How can a small protein hold on to a surface that mixes exposed hydrophobic side chains with charges and backbone hydrogen-bonding groups? Covering the greasy parts is favorable, but polar groups stripped of water need new partners. This site on a gammaproteobacterial RNA pyrophosphohydrolase poses that problem for an 84-residue minibinder.

Target sequence: MIDRDGFRPNVGIILLDNAGQVFWAKRTRGNGWQFPQGGINTDESPEEAMFRELYEEVGLKPHHVDVLGSTPGWLKYQLPKKFHKRDSDPSFVGQKQVYYLLKLLEDESKVDFNTTQKPEFEDYRWVNFWYPAENVIHFKKGVYKRALKHLEFLTKQI

Starting binder: VTPRRRRRARALLRAAIAVLRRRGFDEEADLLDRHLDAAIDFYFEVAGGPDEDDDFDGDPATRDELLLRQFRVLARLFRRELAQ

Predicted starting complex, target first:
């Protein structure tokens, strides 16, 4: 799954409510809050991975959302070696992500963290569009700023 | 904006124009093509343009879909900007 430059392919999800705020979720394990995200499987497109992760992590099905757009390419970020897993591939450098901008079409009661045996998230809030860029773990702040900057104009489709 | 970033943005917009035409969005493609330098400026203004770490290589079908999802919208907003 790692590309020739050491980057693992991944998707991220930025989910808007009707007020233009974004879904910000608290991890069950580990620390802090983040956008929903997950790895892209072999033989899976980024969009297929995005909908799979949307269901697995947030409980939402494709017809619950409108896809407003995506980043135009891959956003790379490196993970500091001290955060690499002990048994990780020695060629691993970081992740490369496509972010999708979605809009919730249903009531937020459709959110369900218990679609799998090991929920990724245990709580969520709707926050200002730019809030995550300053409030995510430090080594993701850059990629969050780039994702939000690439996607912000898509919110103006109404 | 550095000359390298601007060259990357031009290449990206030309790729997006080609995808738009292949997918039947000729009005959007023609607008961006006819006003390419202004469209590049607009792209930097509203979306930040490509950064050094952005990667636009990979599977052609995936690349085309990502470009389509962003640049159809960019073209429509650009048209509104030009109409003012």
């Amino acid at each position: 799954m790692i590309d020739r430059d050491g980057f693992r392919p991944n998707v991220g999800i930025i989910l808007l409510d009707n007020a233009g705020q974004v879904f910000w979720a608290k991890r069950t394990r580990g620390n802090g809050w983040q956008f929903p995200q997950g790895g892209i499987n072999t033989d899976e497109s980024p969009e297929e991975a995005m909908f799979r992760e949307l269901y697995e992590e947030v409980g939402l099905k494709p017809h619950h959302v409108d896809v407003l757009g995506s980043t135009p390419g891959w956003l790379k970020y490196q993970l500091p070696k001290k955060f690499h897993k002990r048994d990780s591939d020695p060629s691993f450098v970081g992740q490369k992500q496509v972010y999708y901008l979605l809009k919730l079409l249903e009531d937020e009661s459709k959110v369900d963290f218990n679609t799998t045996q090991k929920p990724e998230f245990e709580d969520y809030r709707w926050v200002n569009f730019w809030y995550p860029a300053e409030n995510v773990i430090h080594f993701k702040k850059g990629v969050y700023k780039r994702a939000l900057k690439h996607l912000e104009f898509l919110t103006k489709q109404i | 904006v550095t000359p390298r970033r601007r060259r990357r943005a031009r290449a990206l917009l030309r790729a997006a124009i080609a995808v738009l035409r292949r997918r039947g969005f000729d009005e959007e493609a023609d607008l961006l093509d006819r006003h390419l330098d202004a469209a590049i400026d607009f792209y930097f203004e509203v979306a930040g343009g490509p950064d050094e770490d952005d990667d636009f290589d990979g599977d052609p079908a995936t690349r085309d879909e990502l470009l389509l999802r962003q640049f159809r919208v960019l073209a429509r907003l650009f048209r509104r900007e030009l109409a003012q």

All structures and binding effects here are computed, and none has been tested experimentally. Each step mutates the template, meaning the best binder so far, and is judged against it.

## Step 1: V46L

Problem: Val46, in the binder's third helix, rests against target Phe153. What does V46L do?

Solution: Predicted affinity falls. Leucine still touches Phe153 but gains no partner, and binder Gln70 loses its hydrogen bond to the backbone of target Ser70. The longer side chain may shift the binder slightly.

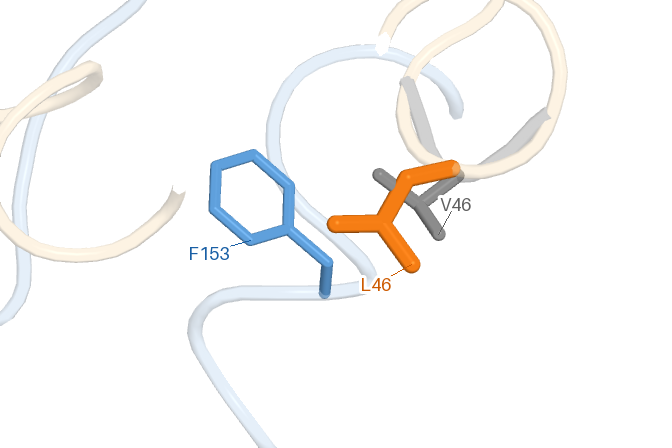
V46L beside target Phe153, with the old side chain gray, the new one orange and target residues blue. These views use one predicted model apiece and draw its polar contacts as dashes; the text goes by what most predictions agree on, which may be fewer bonds.

## Step 2: A47D+V73I

Problem: Binder Ala47 touches target Phe153 and hydrogen-bonds to His150 through its backbone. Val73, in the fourth helix, meets target Phe153, Leu154 and Gln157. How does A47D+V73I fare?

Solution: It is predicted to bind far worse. Asp47 hydrogen-bonds to target His150, but both new residues lose Phe153. Poorer coverage of that ring is a plausible cause, though neither mutation can be singled out.

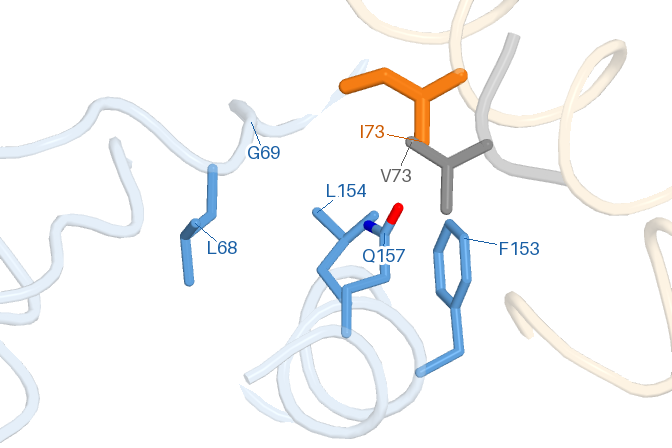
V73I near target Phe153, Leu154 and Gln157.

## Step 3: D54F+Q70Y

Problem: Asp54, in the binder's loop, pairs with target Arg146 and hydrogen-bonds to His150. Gln70, in the fourth helix, touches target Pro72 and Phe153 and bonds to the Ser70 and His150 backbones. What follows from D54F+Q70Y?

Solution: The pair comes out ahead in the prediction and becomes the template. Phe54 lies against target Pro72, Gly73, Leu75 and His150. Tyr70 meets Thr71, Pro72 and Phe153 and keeps the His150 backbone bond. Binder Asp51 takes over Asp54's polar contacts, so the rings probably add buried surface at little cost, although their separate contributions are unknown.

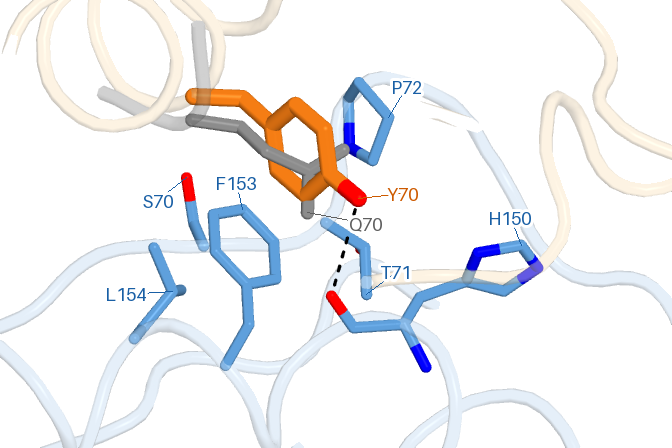
Q70Y among target Thr71, Pro72, His150 and Phe153.

## Step 4: D53F+F56L

Problem: In the binder's loop, Asp53 forms a salt bridge with target Arg146, and Phe56 covers target Pro72 and Gly73. What is the effect of D53F+F56L?

Solution: The variant underperforms in silico. Phe53 leans on Arg146 without balancing its charge, while Leu56 only grazes Pro72 and Gly73. Either loss could be responsible.

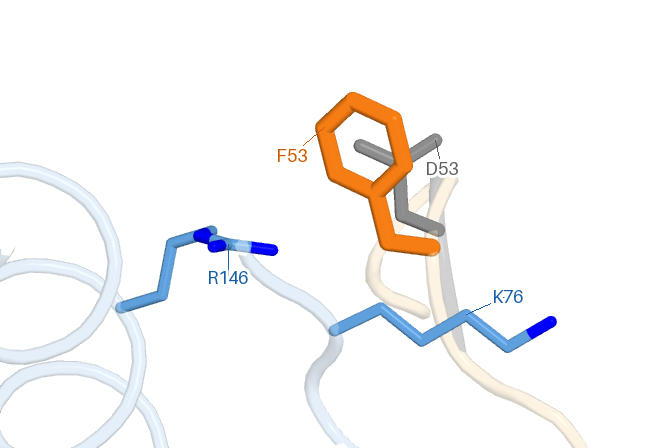
D53F near target Lys76 and Arg146.

## Step 5: L66M

Problem: Leu66, in the binder's fourth helix, contacts target Pro72 and Val98. How does L66M compare?

Solution: It is predicted to boost binding and is carried forward. Methionine keeps both contacts and adds target Gly73 and Trp74, probably because its flexible, unbranched chain follows the surface more closely.

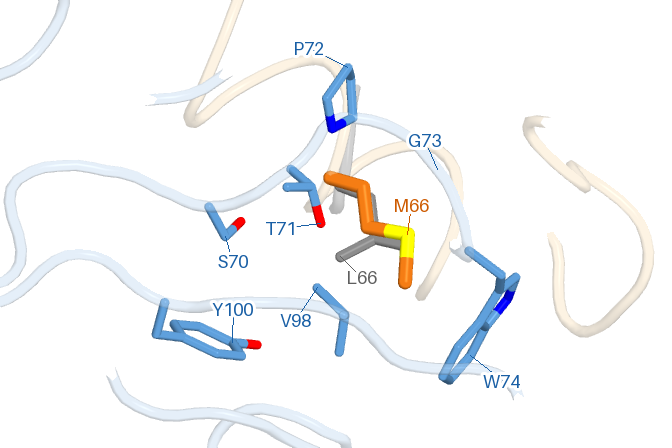
L66M with target Pro72, Gly73, Trp74 and Val98.

## Step 6: D55W+T62W

Problem: Binder loop residue Asp55 shares a backbone hydrogen bond with target Trp74 and pairs with Lys76, but sits near the like charge of Asp3. Binder Thr62 touches target Pro46. What comes of D55W+T62W?

Solution: Predicted affinity hardly moves, and the template stays. Trp55 just brushes Trp74, while Trp62 touches target Ser45 and Pro46. Binder Asp53 picks up Lys76, so gains and losses may cancel.

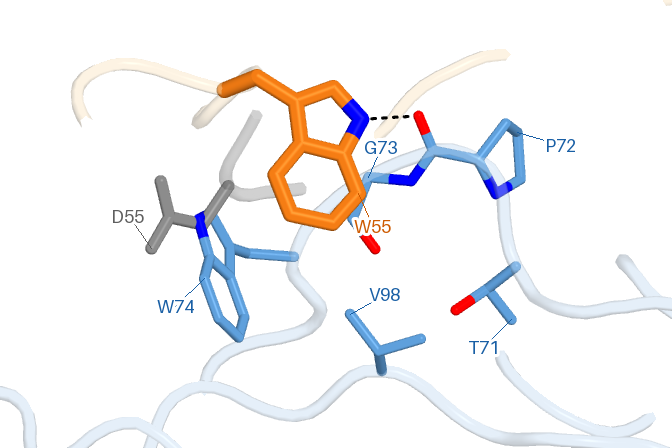
D55W near target Gly73 and Trp74, with the old binder laid onto the new pose.

## Step 7: F54V

Problem: Binder Phe54 spans target Pro72, Gly73, Leu75 and His150. What happens with F54V?

Solution: Predicted affinity falls sharply. Valine reaches only Gly73, and binder Asp51 loses its salt bridge to target Arg146. Valine appears too short to fill this space.

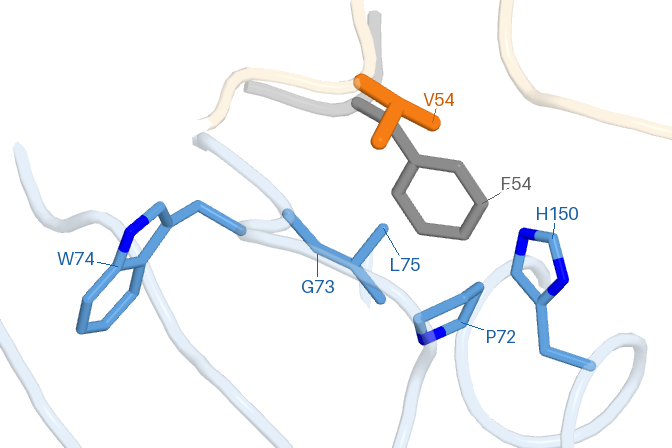
F54V near target Pro72, Gly73, Leu75 and His150.

## Step 8: F54M

Problem: With Phe54 still touching those four target residues, what does F54M give?

Solution: The prediction is about level, so phenylalanine stays. Methionine reaches all four. Taken with valine, this suggests that hydrophobic reach matters more than aromaticity here.

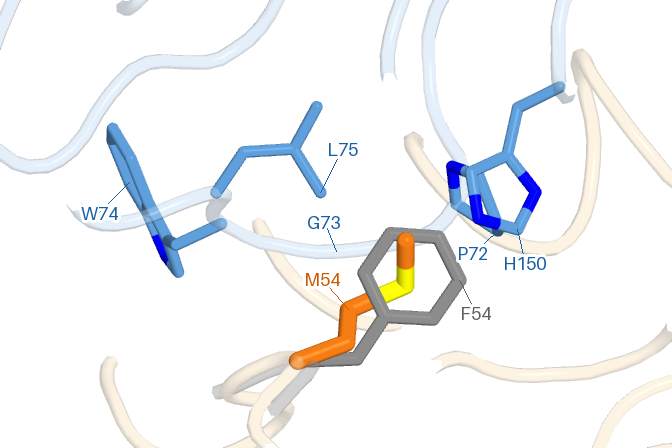
F54M near target Pro72, Gly73, Leu75 and His150.

## Step 9: A47E

Problem: Ala47, in the binder's third helix, sits against target Phe153. How does A47E perform?

Solution: It comes out far behind in the prediction, although glutamate keeps Phe153 and hydrogen-bonds to target His150. The contacts alone do not explain this. A larger, charged side chain may crowd the spot or be costly to remove from water.

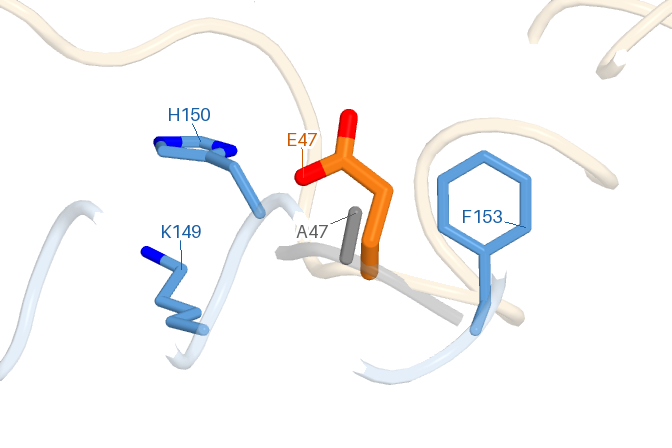
A47E beside target Lys149, His150 and Phe153.

## Step 10: G49S

Problem: Gly49, in the binder's loop, hydrogen-bonds to target His150 through its backbone. What does G49S bring?

Solution: Binding is predicted to be much worse. Ser49 merely skims target Lys149, the backbone bond disappears, and binder Asp51 loses its bonds to target Arg146 and His150. The loop may need a shape that glycine adopts most easily.

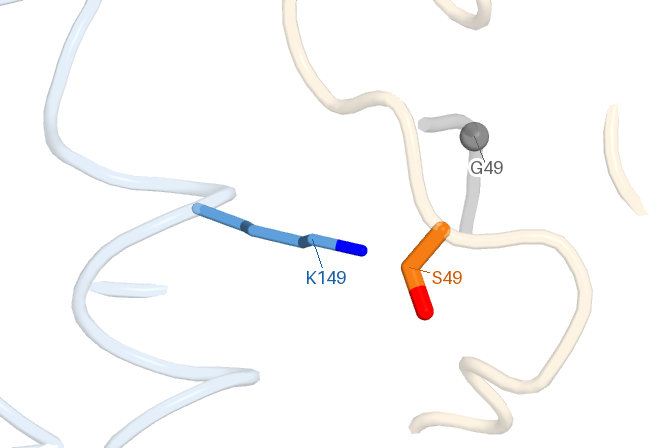
G49S near target Lys149, with the old binder laid onto the new pose.

## Step 11: D51F

Problem: Binder loop residue Asp51 touches target Leu75, pairs with Arg146 and hydrogen-bonds to His150. Where does D51F land?

Solution: It ties with the template in silico and is not kept. Phe51 contacts target Pro72 instead. Binder Asp53 now bonds to target His150 and pairs with Lys149, apparently compensating.

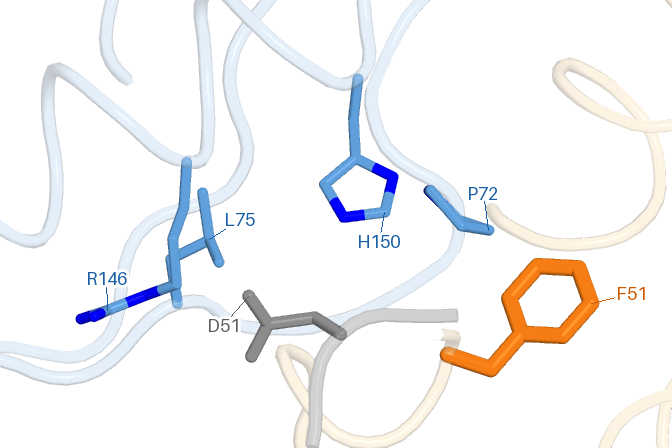
D51F among target Pro72, Leu75, Arg146 and His150.

## Step 12: G49Y

Problem: Binder Gly49 offers target His150 only its backbone. What is the result of G49Y?

Solution: The mutation is predicted to diminish binding greatly. Tyrosine scarcely meets target Lys149 and His150, and the same Gly49 and Asp51 bonds vanish as with serine. Since small and large replacements behave alike, loop geometry is the likely cause.

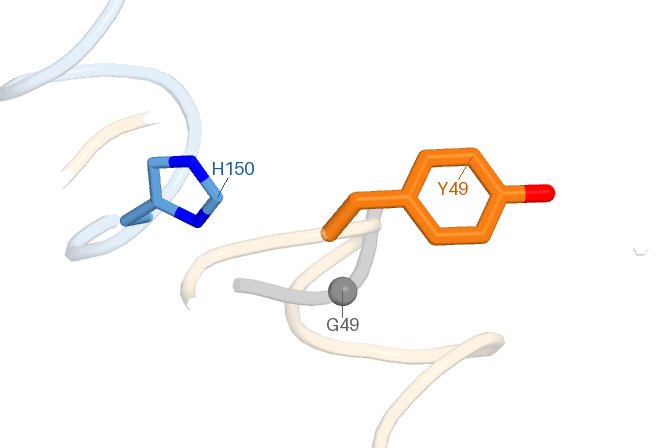
G49Y near target His150.

## Step 13: G58L

Problem: Gly58, farther along the binder's loop, makes no lasting target contact. What does G58L change?

Solution: Predicted affinity rises, giving a new template. Leu58 settles on target Trp74, and the backbone of binder Asp57 hydrogen-bonds to that residue. Binder Met66 trades target Gly73 and Trp74 for Pro46. Leucine probably helps by covering the tryptophan and steadying the loop.

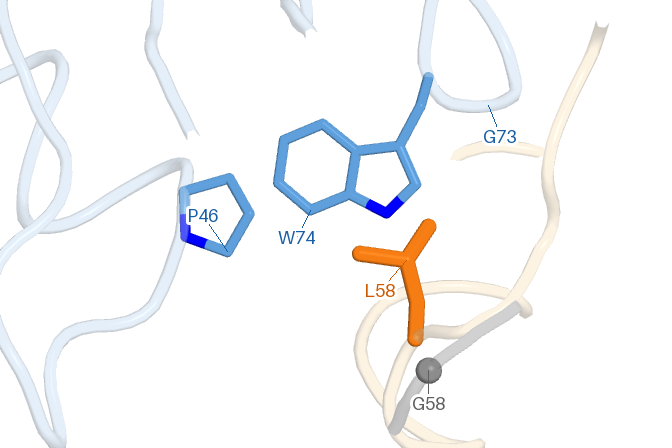
G58L near target Pro46, Gly73 and Trp74.

## Step 14: A47R+R80V

Problem: Binder Ala47 contacts target His150 and Phe153, while Arg80, near the binder's C-terminus, lightly touches target Lys156. How does A47R+R80V turn out?

Solution: It underperforms badly in silico. Arg47 leans on His150 but loses Phe153 and its backbone bond, and Val80 makes no sustained contact. Binder Gly49 and Asp51 also lose bonds. The mutations are not separated, but the earlier results at position 47 point toward crowding there, whatever the charge.

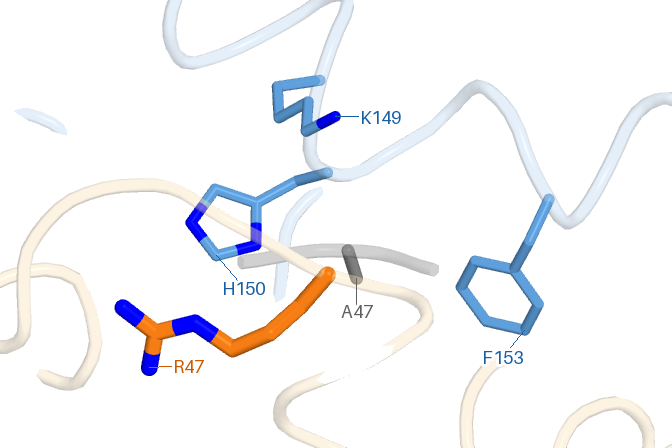
A47R beside target Lys149, His150 and Phe153.

## Step 15: R80N

Problem: Binder Arg80 makes only glancing contact with target Lys156. What does R80N do on its own?

Solution: Predicted binding is essentially unchanged, and arginine stays. Asparagine finds no steady partner, suggesting that this position contributes little.

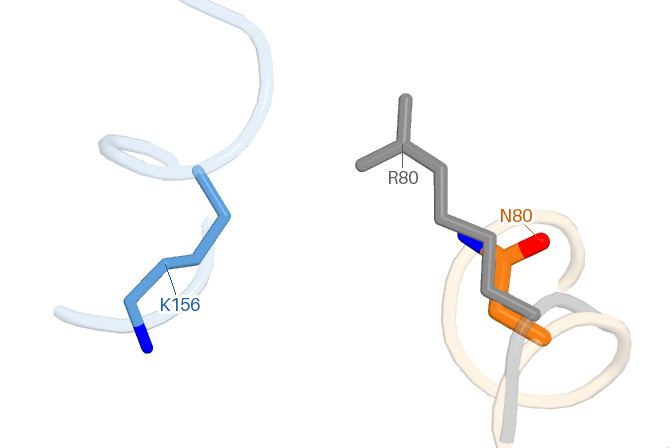
R80N near target Lys156.

## What the target wants

The best design carries D54F+G58L+L66M+Q70Y. It has a confidently modeled interface and is predicted to bind far better than the starting binder.

Final sequence: VTPRRRRRARALLRAAIAVLRRRGFDEEADLLDRHLDAAIDFYFEVAGGPDEDFDFDLDPATRDEMLLRYFRVLARLFRRELAQ

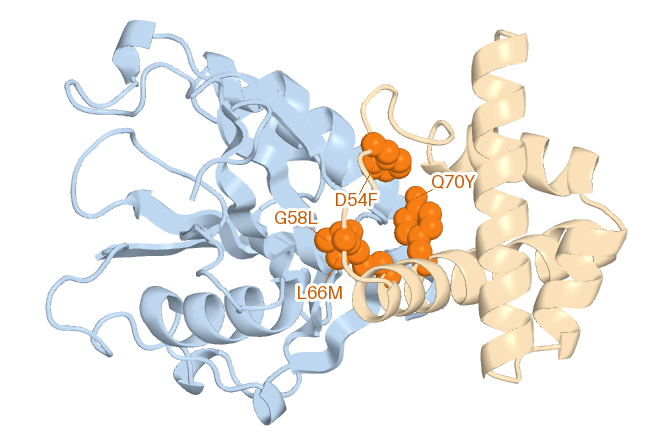
The final complex, with the target pale blue, the binder pale orange and side chains that differ from the start as orange spheres.

The predictions favor broad hydrophobic coverage. Binder Val46, Ala47, Tyr70, Val73, Leu74 and Leu77 surround target Phe153. Binder Phe54, Phe56 and Tyr70 cover target Pro72, with phenylalanine or methionine serving at 54. Leucine at 58 suits target Trp74, and flexible methionine at 66 meets target Pro46 and Val98.

The favored designs also keep polar partners for target His150 and Arg146, though neighboring loop aspartates can apparently cover for each other. Binder Arg69 pairs with target Glu47 and Asp55 with target Lys76. The predictions argue against lengthening binder Val46, putting larger charged residues at 47, replacing Gly49 or shrinking position 54 to valine.